A leucine near the C-terminus stands out in this site: it offers a hydrophobic side chain on a helical surface rich in arginines. The target is a DNA binding protein from unclassified Caudoviricetes, or possibly one domain of it, and the binder is a 125-residue nanobody. Every complex here is a predicted structure, and every effect on binding is computed from it rather than measured.

Target sequence: MSEQTPYPQNRRLADARDDILTVHEFLDWCESQDIVLATPDDRDRLVKISEDTVTLVERSFGIDSAAVEAERRAMLESLRRPA

Starting nanobody: EVQLLESGGGLVQPGGSLRLSCAASGRIFYNQDLGWFRQAPGKGREFVATISWSSGNPYYGDSVKGRFTISRDNSKNTAYLQMNSLRAEDTAVYYCAAIDFYFDDSDDLIDNAYWGQGTQVTVSS

The two are predicted to dock like this:
């Protein structure tokens, strides 16, 4: 209620920026070590995740990636109409 | 920090085509778009197109939708703007931009964007 911003999902992303970047550095290191993220399929075999890591990490911080993208478009649309 | 170098501008007849390139030196983060704005003489900067660096999702201004196509090559750290069916009103200096969407205010997006030097596109018969 007191967080009345025009772009609340991008605000959440901005507030978590340093933590999110640190998580991505860890995931990059994992890739360099041939360590991958996997989940079991319906036969309990481990399968590399198909979700891209940007969406996954944002979701883990409670950030809706689709809403972020919609807000970014709205920001760009507001820039089309200079004062 | 990122530095942007545009190329591909020039003189072309109406109905013609040009392809702009924007090569970035430095890191492009997953939370950024590369794109283009343009500025015609005596006018403010107008949004043209962006592409999300992580997802590849493009966004277009209404005046160019259907005529321009933005693309990227992450291995070359480069975005491309294919401009088809060019019209006289497309004449402008085209600026590449790296837009950091961690900022949640439109004025802050512009103030903290990284801008290229600009390349002239002239559409004249």
């Amino acid at each position: 209620m007191s967080e009345q911003t025009p772009y609340p999902q991008n605000r959440r992303l901005a507030d978590a920026r340093d933590d999110i970047l640190t998580v991505h550095e860890f995931l990059d290191w994992c890739e360099s070590q041939d360590i991958v993220l996997a989940t079991p399929d319906d036969r309990d075999r481990l399968v590399k995740i198909s979700e891209d890591t940007v969406t996954l990490v944002e979701r883990s911080f409670g950030i809706d990636s689709a809403a972020v993208e919609a807000e970014r478009r709205a920001m760009l649309e507001s820039l089309r109409r200079p004062a | 920090e990122v530095q942007l170098l545009e190329s591909g501008g020039g003189l072309v007849q109406p109905g013609g085509s040009l392809r702009l390139s924007c090569a970035a030196s430095g890191r492009i983060f997953y939370n950024q778009d590369l794109g283009w704005f343009r500025q015609a003489p005596g006018k403010g900067r107008e949004f043209v197109a962006t592409i999300s660096w992580s997802s590849g999702n493009p966004y277009y201004g209404d005046s160019v939708k259907g005529r321009f196509t933005i693309s990227r090559d992450n291995s070359k750290n480069t975005a491309y703007l294919q401009m088809n069916s060019l019209r006289a009103e497309d004449t402008a200096v085209y600026y590449c931009a790296a837009i950091d969407f961690y900022f949640d205010d439109s004025d802050d997006l512009i103030d903290n964007a990284y801008w290229g030097q600009g390349t002239q596109v002239t559409v004249s018969s």

Numbering runs sequentially along each chain and follows no antibody scheme. That leucine, the target's Leu79, initially meets the binder's Phe37, Ser106 and Ile110. CDR3 also reaches target Arg11, Ala14, Arg17 and Met75, while CDR1 lies against Ile20, Leu21 and His24. Each variant is made from the template, the best design so far, and its mutations are carried forward only if it improves on that template.

## Valine at 103

The binder's Phe103, in CDR3, only grazes target Met75. Does F103V reduce the predicted affinity?

No, it leaves it about as is. Val103 just brushes target Asn10, so neither side chain contributes much direct contact. The binder's Ser106 gains packing against Met75 but loses its hydrogen bond to Ser78, and the template keeps phenylalanine.

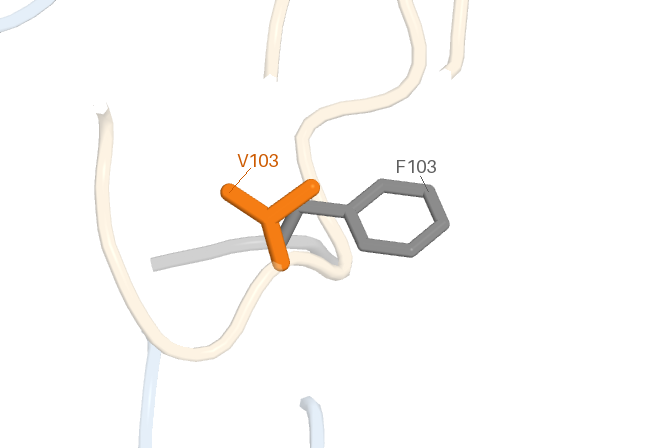
F103V is shown with the old side chain gray and the new one orange; target residues, blue in close-ups, are too distant to appear here. Dashes in these pictures mark polar contacts in a single prediction; the discussion ignores those that don't recur across predictions.

## Proline at 104

Asp104 in CDR3 rests against target Arg11 and forms a salt bridge with it. Is the nanobody predicted to bind better with D104P?

No, about the same. Proline gives up the salt bridge and makes only glancing contact with target Tyr7 and Met75. The contacts do not explain why that loss costs so little.

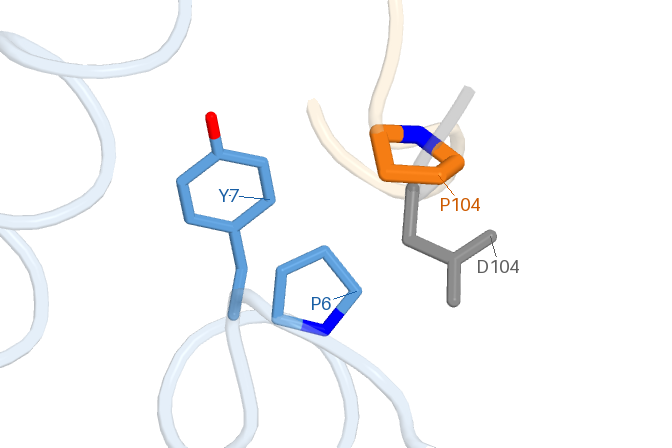
D104P is shown near target Pro6 and Tyr7, with the old binder laid onto the new pose.

## Aspartate at 102

Tyr102 in CDR3 lies against target Ala14 and Arg17. Is Y102D tolerated without loss of predicted affinity?

Yes, and the computed affinity even improves. Asp102 keeps the contact with Ala14 and forms a salt bridge with Arg17, so a carboxylate probably suits this basic patch better than an aromatic ring. Elsewhere, the binder's Leu109 gains contact with Leu79 while its Phe29 leaves Leu21. This variant becomes the template.

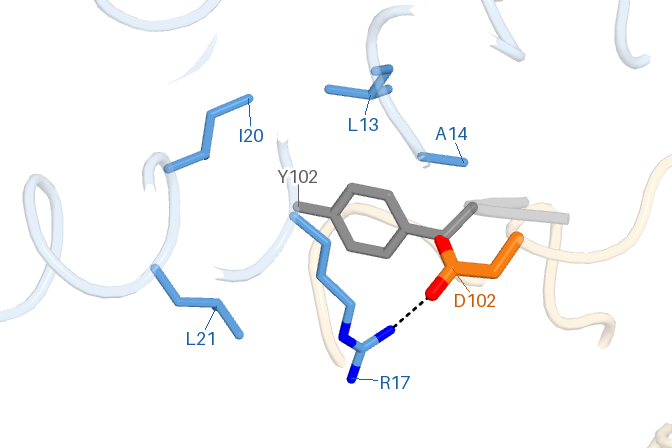
Y102D is shown with target Leu13, Ala14, Arg17, Ile20 and Leu21.

## Valine at 103 beside Asp102

In the new template, Phe103 still makes only faint contact with target Met75. What is the predicted binding outcome of F103V now?

An improvement, and the mutation is kept. The backbone of Val103 hydrogen-bonds to target Arg11, and the binder's Tyr59 gains packing and a hydrogen bond with Arg80. The smaller side chain may help the loop settle once Asp102 is next door. A mutation that is neutral in one background can be useful in another.

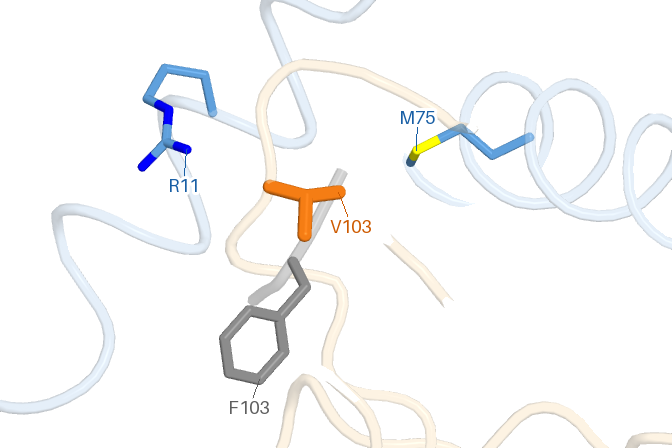
F103V is shown with target Arg11 and Met75.

## Aspartate at 31

Asn31 in CDR1 leans on target Arg17. Is the N31D variant an improvement over the template in modelled binding?

No, it is on par. Asp31 keeps the contact and adds a salt bridge to Arg17. With acidic CDR3 residues already near this patch, another negative charge may have little to add.

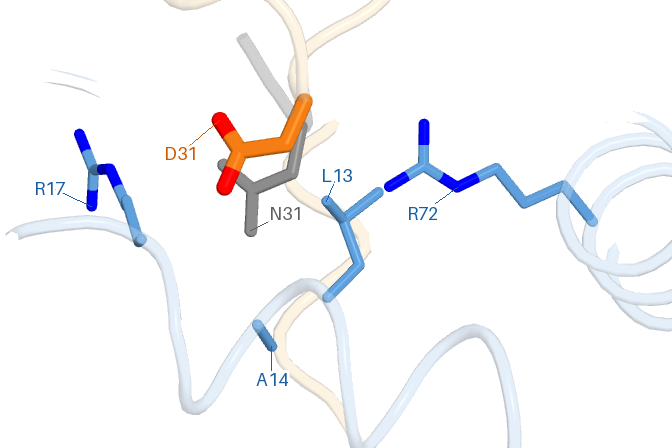
N31D is shown among target Leu13, Ala14, Arg17 and Arg72.

## Proline at 106 and leucine at 110

In CDR3, Ser106 sits against target Met75 and Ile110 against Leu79. Does S106P/I110L reduce the predicted affinity?

No, it raises it, and both mutations enter the template. Pro106 nestles against target Tyr7, Met75 and Ser78, while Leu110 stays on Leu79. Proline offers more nonpolar surface and restricts the backbone, which could help, but the two mutations arrive together and neither can be credited alone.

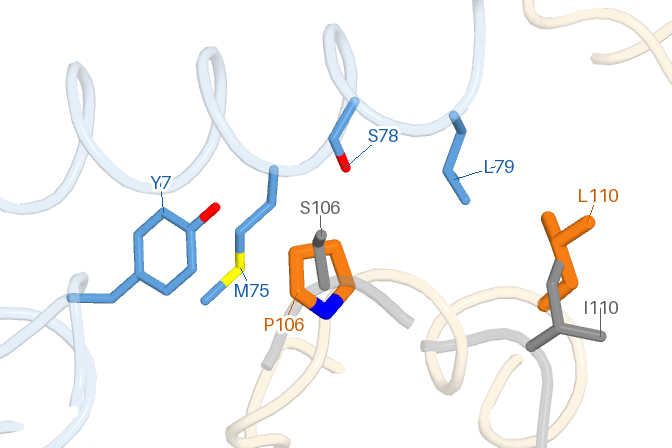
S106P/I110L is shown with target Tyr7, Met75, Ser78 and Leu79.

## Tryptophan at 103

The binder's Val103 now lightly touches target Asn10, Arg11 and Met75. Is binding expected to be better with V103W?

No, far worse. For all its size, tryptophan only skims Met75. The binder's Asp102 loses the salt bridge it makes with Arg11 in this template, and its Asn57 loses a hydrogen bond to Glu69. The bulky ring probably disturbs the placement of the loop, so valine stays.

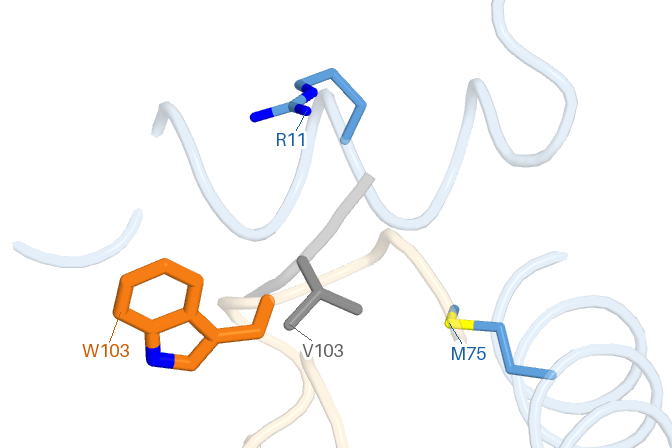
V103W is shown beside target Arg11 and Met75.

## Arginine at 110

Leu110 in CDR3 makes a hydrophobic contact with target Leu79. Is L110R tolerated without loss of predicted affinity?

Yes, and modelled affinity even rises. Arg110 hydrogen-bonds to the backbone of target Leu79 and Arg81 and lies against Ala83. The end of a helix exposes carbonyl oxygens, which plausibly suit a long, positively charged donor. The binder's Tyr60 and Pro106 also gain backbone hydrogen bonds, to Arg80 and Ser78 respectively. This is the new template.

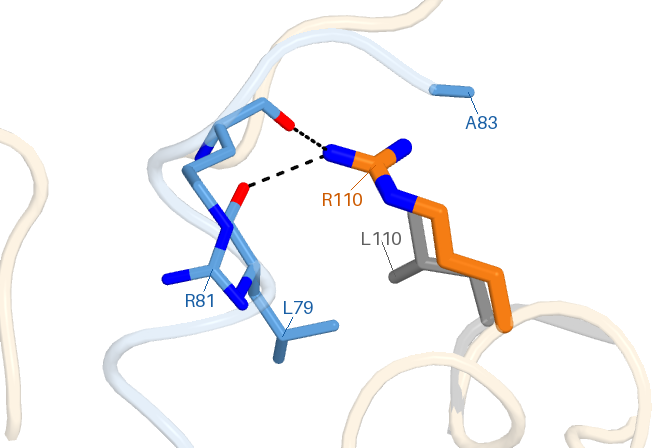
L110R is shown with target Leu79, Arg81 and Ala83.

## Leucine at 30

Tyr30 in CDR1 covers target Ile20, Leu21 and His24 and hydrogen-bonds to Glu58. What does Y30L do to predicted binding?

It brings no meaningful shift. Leu30 holds on to Ile20 and Leu21, and its backbone bonds to target Arg72. The binder's Phe29 regains Leu21, while its Asp100 loses a salt bridge with Arg17. The gains and losses may roughly cancel.

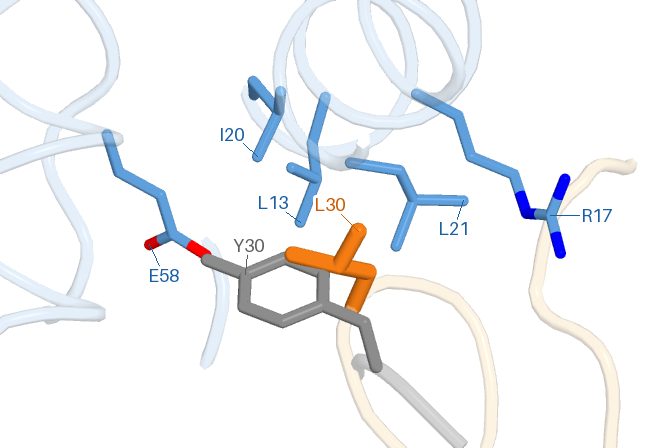
Y30L is shown with target Leu13, Arg17, Ile20, Leu21 and Glu58, with the old binder laid onto the new pose.

## Tyrosine at 53

Trp53 in CDR2 rests on target Val54. Does the W53Y variant improve on the template's computed binding?

No, the two are level. The smaller ring hardly reaches Val54, and the binder's Asn31 loses a hydrogen bond to Arg72. Close packing at position 53 appears to be dispensable.

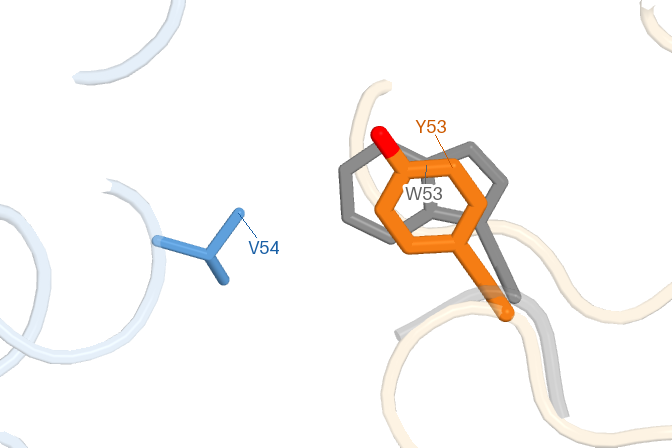
W53Y is shown next to target Val54.

## Aspartate at 55

Ser55 in CDR2 hydrogen-bonds to target Glu69. Does S55D lower the expected affinity?

No, it leaves it much as it is. The hydrogen bond gives way to two negative charges close together, normally an unfavorable pairing. The contacts offer no explanation for the lack of a penalty.

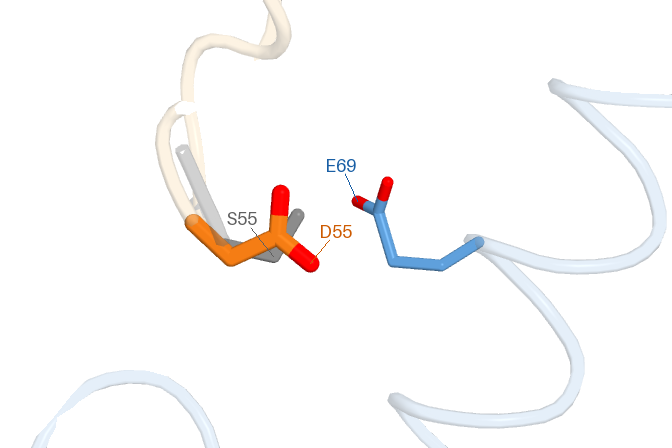
S55D is shown next to target Glu69.

## Phenylalanine at 102

The binder's Asp102 forms a salt bridge with target Arg11 and touches Ala14. Is the nanobody predicted to bind better with D102F?

No, much worse. Phenylalanine retains the Ala14 contact but cannot make the salt bridge. CDR1 also loses hydrogen bonds, from Tyr30 to target Glu58 and from Asn31 to Arg72. Together with the earlier gain on replacing tyrosine, this suggests that the patch prefers an acid to an aromatic ring.

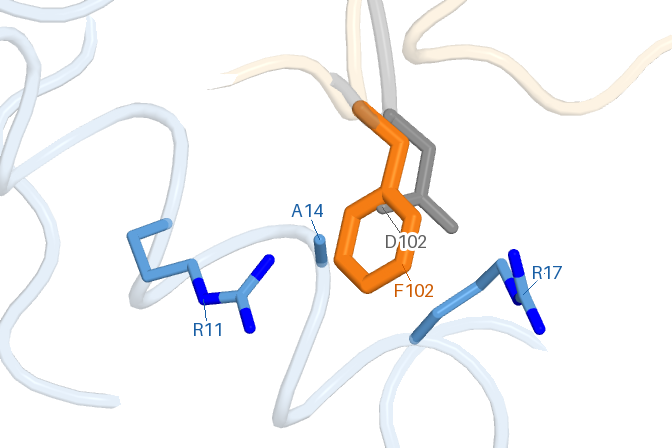
D102F is shown with target Arg11, Ala14 and Arg17.

## Leucine at 102

The template still has Asp102, paired with target Arg11 and resting on Ala14. Is D102L tolerated without loss of modelled affinity?

No, the predicted loss is large. Leu102 touches Ala14, but the salt bridge is gone, as is the bond from the binder's Tyr30 to Glu58. Leucine is much closer to aspartate in shape than phenylalanine is, so the missing charge is a likelier cause than bulk.

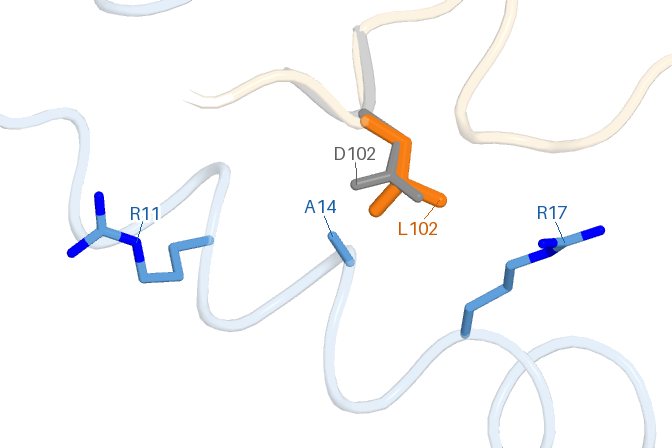
D102L is shown with target Arg11, Ala14 and Arg17.

## Phenylalanine at 30

The binder's Tyr30 lies on target Ile20, Leu21 and His24, with a hydrogen bond to Glu58. What is the computed binding outcome of Y30F?

No real change. Phe30 loses the Glu58 bond, packs against target Leu13, Ile20 and His24, and makes a backbone hydrogen bond to Arg72. The tyrosine hydroxyl seems to be optional.

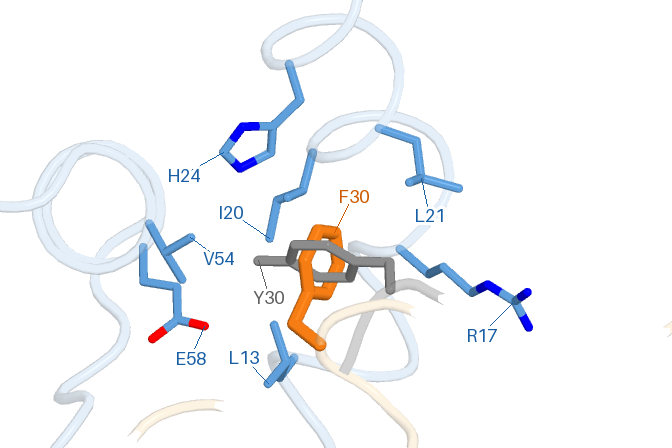
Y30F is shown among target residues including Leu13, Ile20, Leu21, His24 and Glu58.

## Alanine at 107

Asp107 in CDR3 forms a salt bridge with target Arg81. Is the D107A variant predicted to be an improvement over the template?

No, it is on par. Alanine drops the salt bridge and only brushes target Ser78. Arg81 lies in the target's terminal loop, where mobility and exposure to water may make an ion pair worth little.

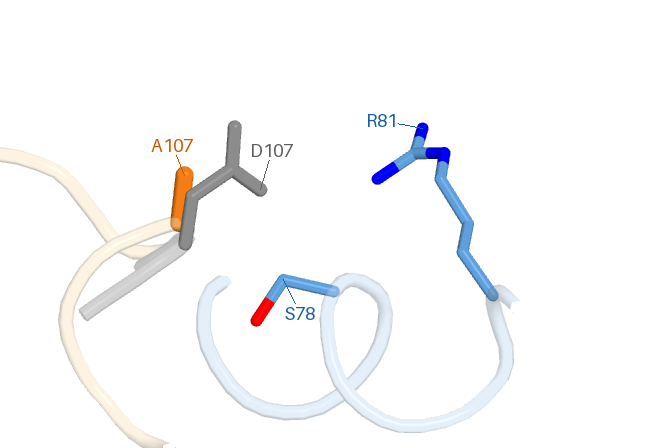
D107A is shown with target Ser78 and Arg81.

## Tryptophan at 30

Tyr30 remains in the template, spanning target Ile20, Leu21 and His24 and bonding to Glu58. Does Y30W reduce the predicted affinity?

No, it stays about the same. Trp30 keeps Leu21 and His24 but gives up the Ile20 contact and the Glu58 bond. Since leucine, phenylalanine and tryptophan all match tyrosine, this patch seems undemanding about the shape of a hydrophobic partner.

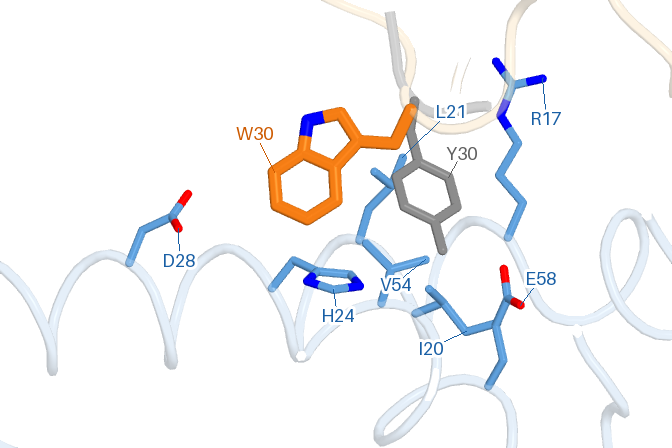
Y30W is shown among target residues including Ile20, Leu21, His24, Asp28 and Glu58.

## Serine at 57

Asn57 in CDR2 is only just within reach of target Glu69 and Arg73. Is modelled binding better with N57S?

No, about the same. Serine makes similarly faint contact with both residues. Exchanging one small polar side chain for another probably matters little where the fit is so loose.

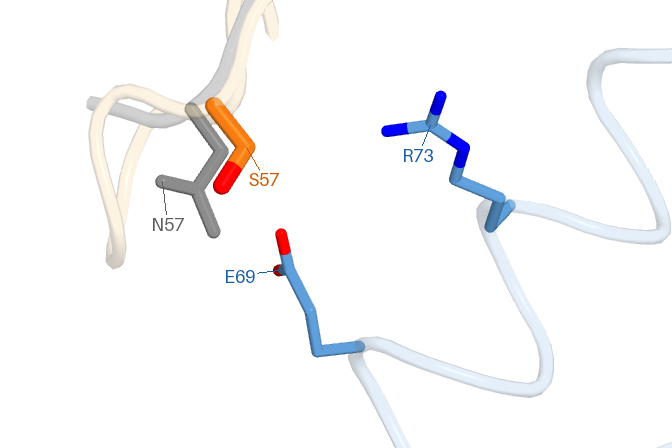
N57S is shown with target Glu69 and Arg73.

## Glutamate at 54

Ser54 in CDR2 grazes target Glu69. Is S54E tolerated without loss of computed affinity?

Yes, with predicted affinity essentially unchanged. The longer side chain reaches target Val68 but brings its charge near Glu58, which loses its hydrogen bond to the binder's Tyr30. Added packing and repulsion may offset each other.

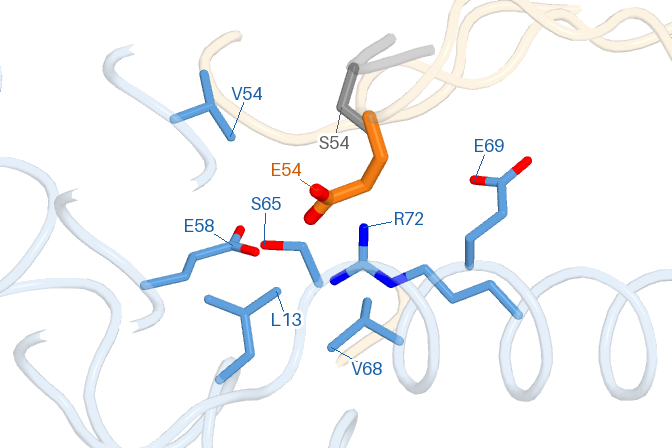
S54E is shown among target residues including Glu58, Val68, Glu69 and Arg72.

## Leucine at 57

The binder's Asn57 still has only marginal contact with target Glu69 and Arg73. What is the predicted effect of N57L on binding?

No meaningful shift. Leucine engages those residues no more closely, and the binder's Tyr59 loses its packing against Arg73. As with serine, the position appears too loosely involved to make a difference.

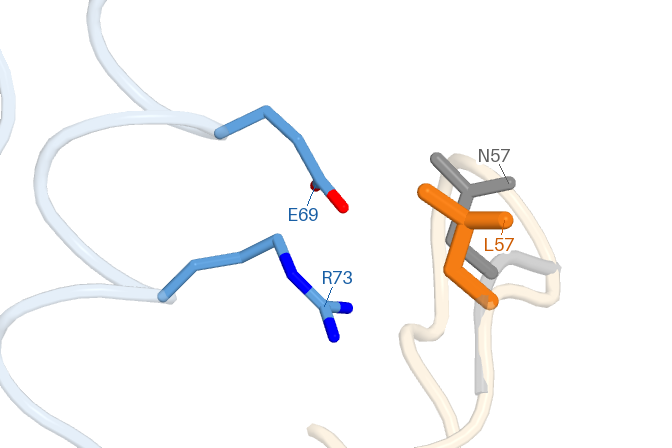
N57L is shown with target Glu69 and Arg73.

## What the target wants

The best design overall is the template produced by L110R. Relative to the start it carries Y102D/F103V/S106P/I110R, and it is predicted to bind far better, although confidence in its modelled interface is only moderate.

Final nanobody: EVQLLESGGGLVQPGGSLRLSCAASGRIFYNQDLGWFRQAPGKGREFVATISWSSGNPYYGDSVKGRFTISRDNSKNTAYLQMNSLRAEDTAVYYCAAIDFDVDDPDDLRDNAYWGQGTQVTVSS

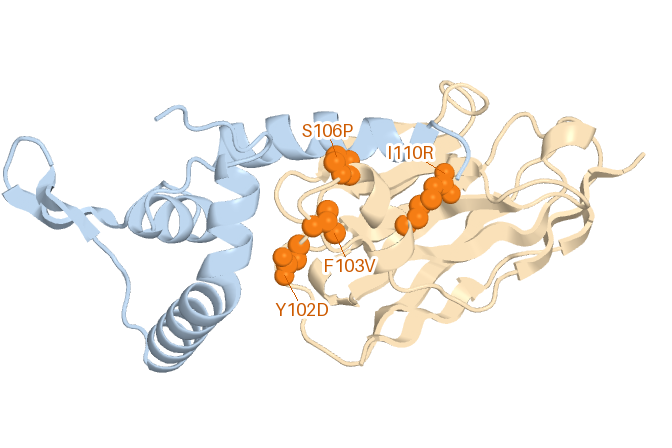
The whole final complex is shown with the target pale blue, the binder pale orange and the side chains that differ from the start as orange spheres.

The predictions favor a CDR3 that brings acidic side chains to the target's basic N-terminal helix. Asp102 is the clearest case, since tyrosine, phenylalanine and leucine all fare worse. In the final model it shares target Arg11 with Asp104, while Asp100 pairs with Arg17. Beside Asp102, a compact valine at 103 is preferred to an aromatic ring.

On the C-terminal helix, the models favor hydrophobic cover for target Met75, Leu76 and Leu79. The binder supplies it through Phe101, Leu109, Tyr59 and the framework's Phe37 and Phe47, none of which is varied here, and through Pro106, which is tested only as part of a pair. Where that helix ends, arginine at 110 is favored over leucine, probably because it can bond to the target's backbone.

The rest is more forgiving. Binder position 30 accepts several large hydrophobic side chains, and the mutations tried at 31, 53, 54, 55, 57, 104 and 107 hardly move predicted binding, even when they make or break a salt bridge. What the predictions argue against is a hydrophobic residue in place of the acid at 102, or a side chain as bulky as tryptophan at 103.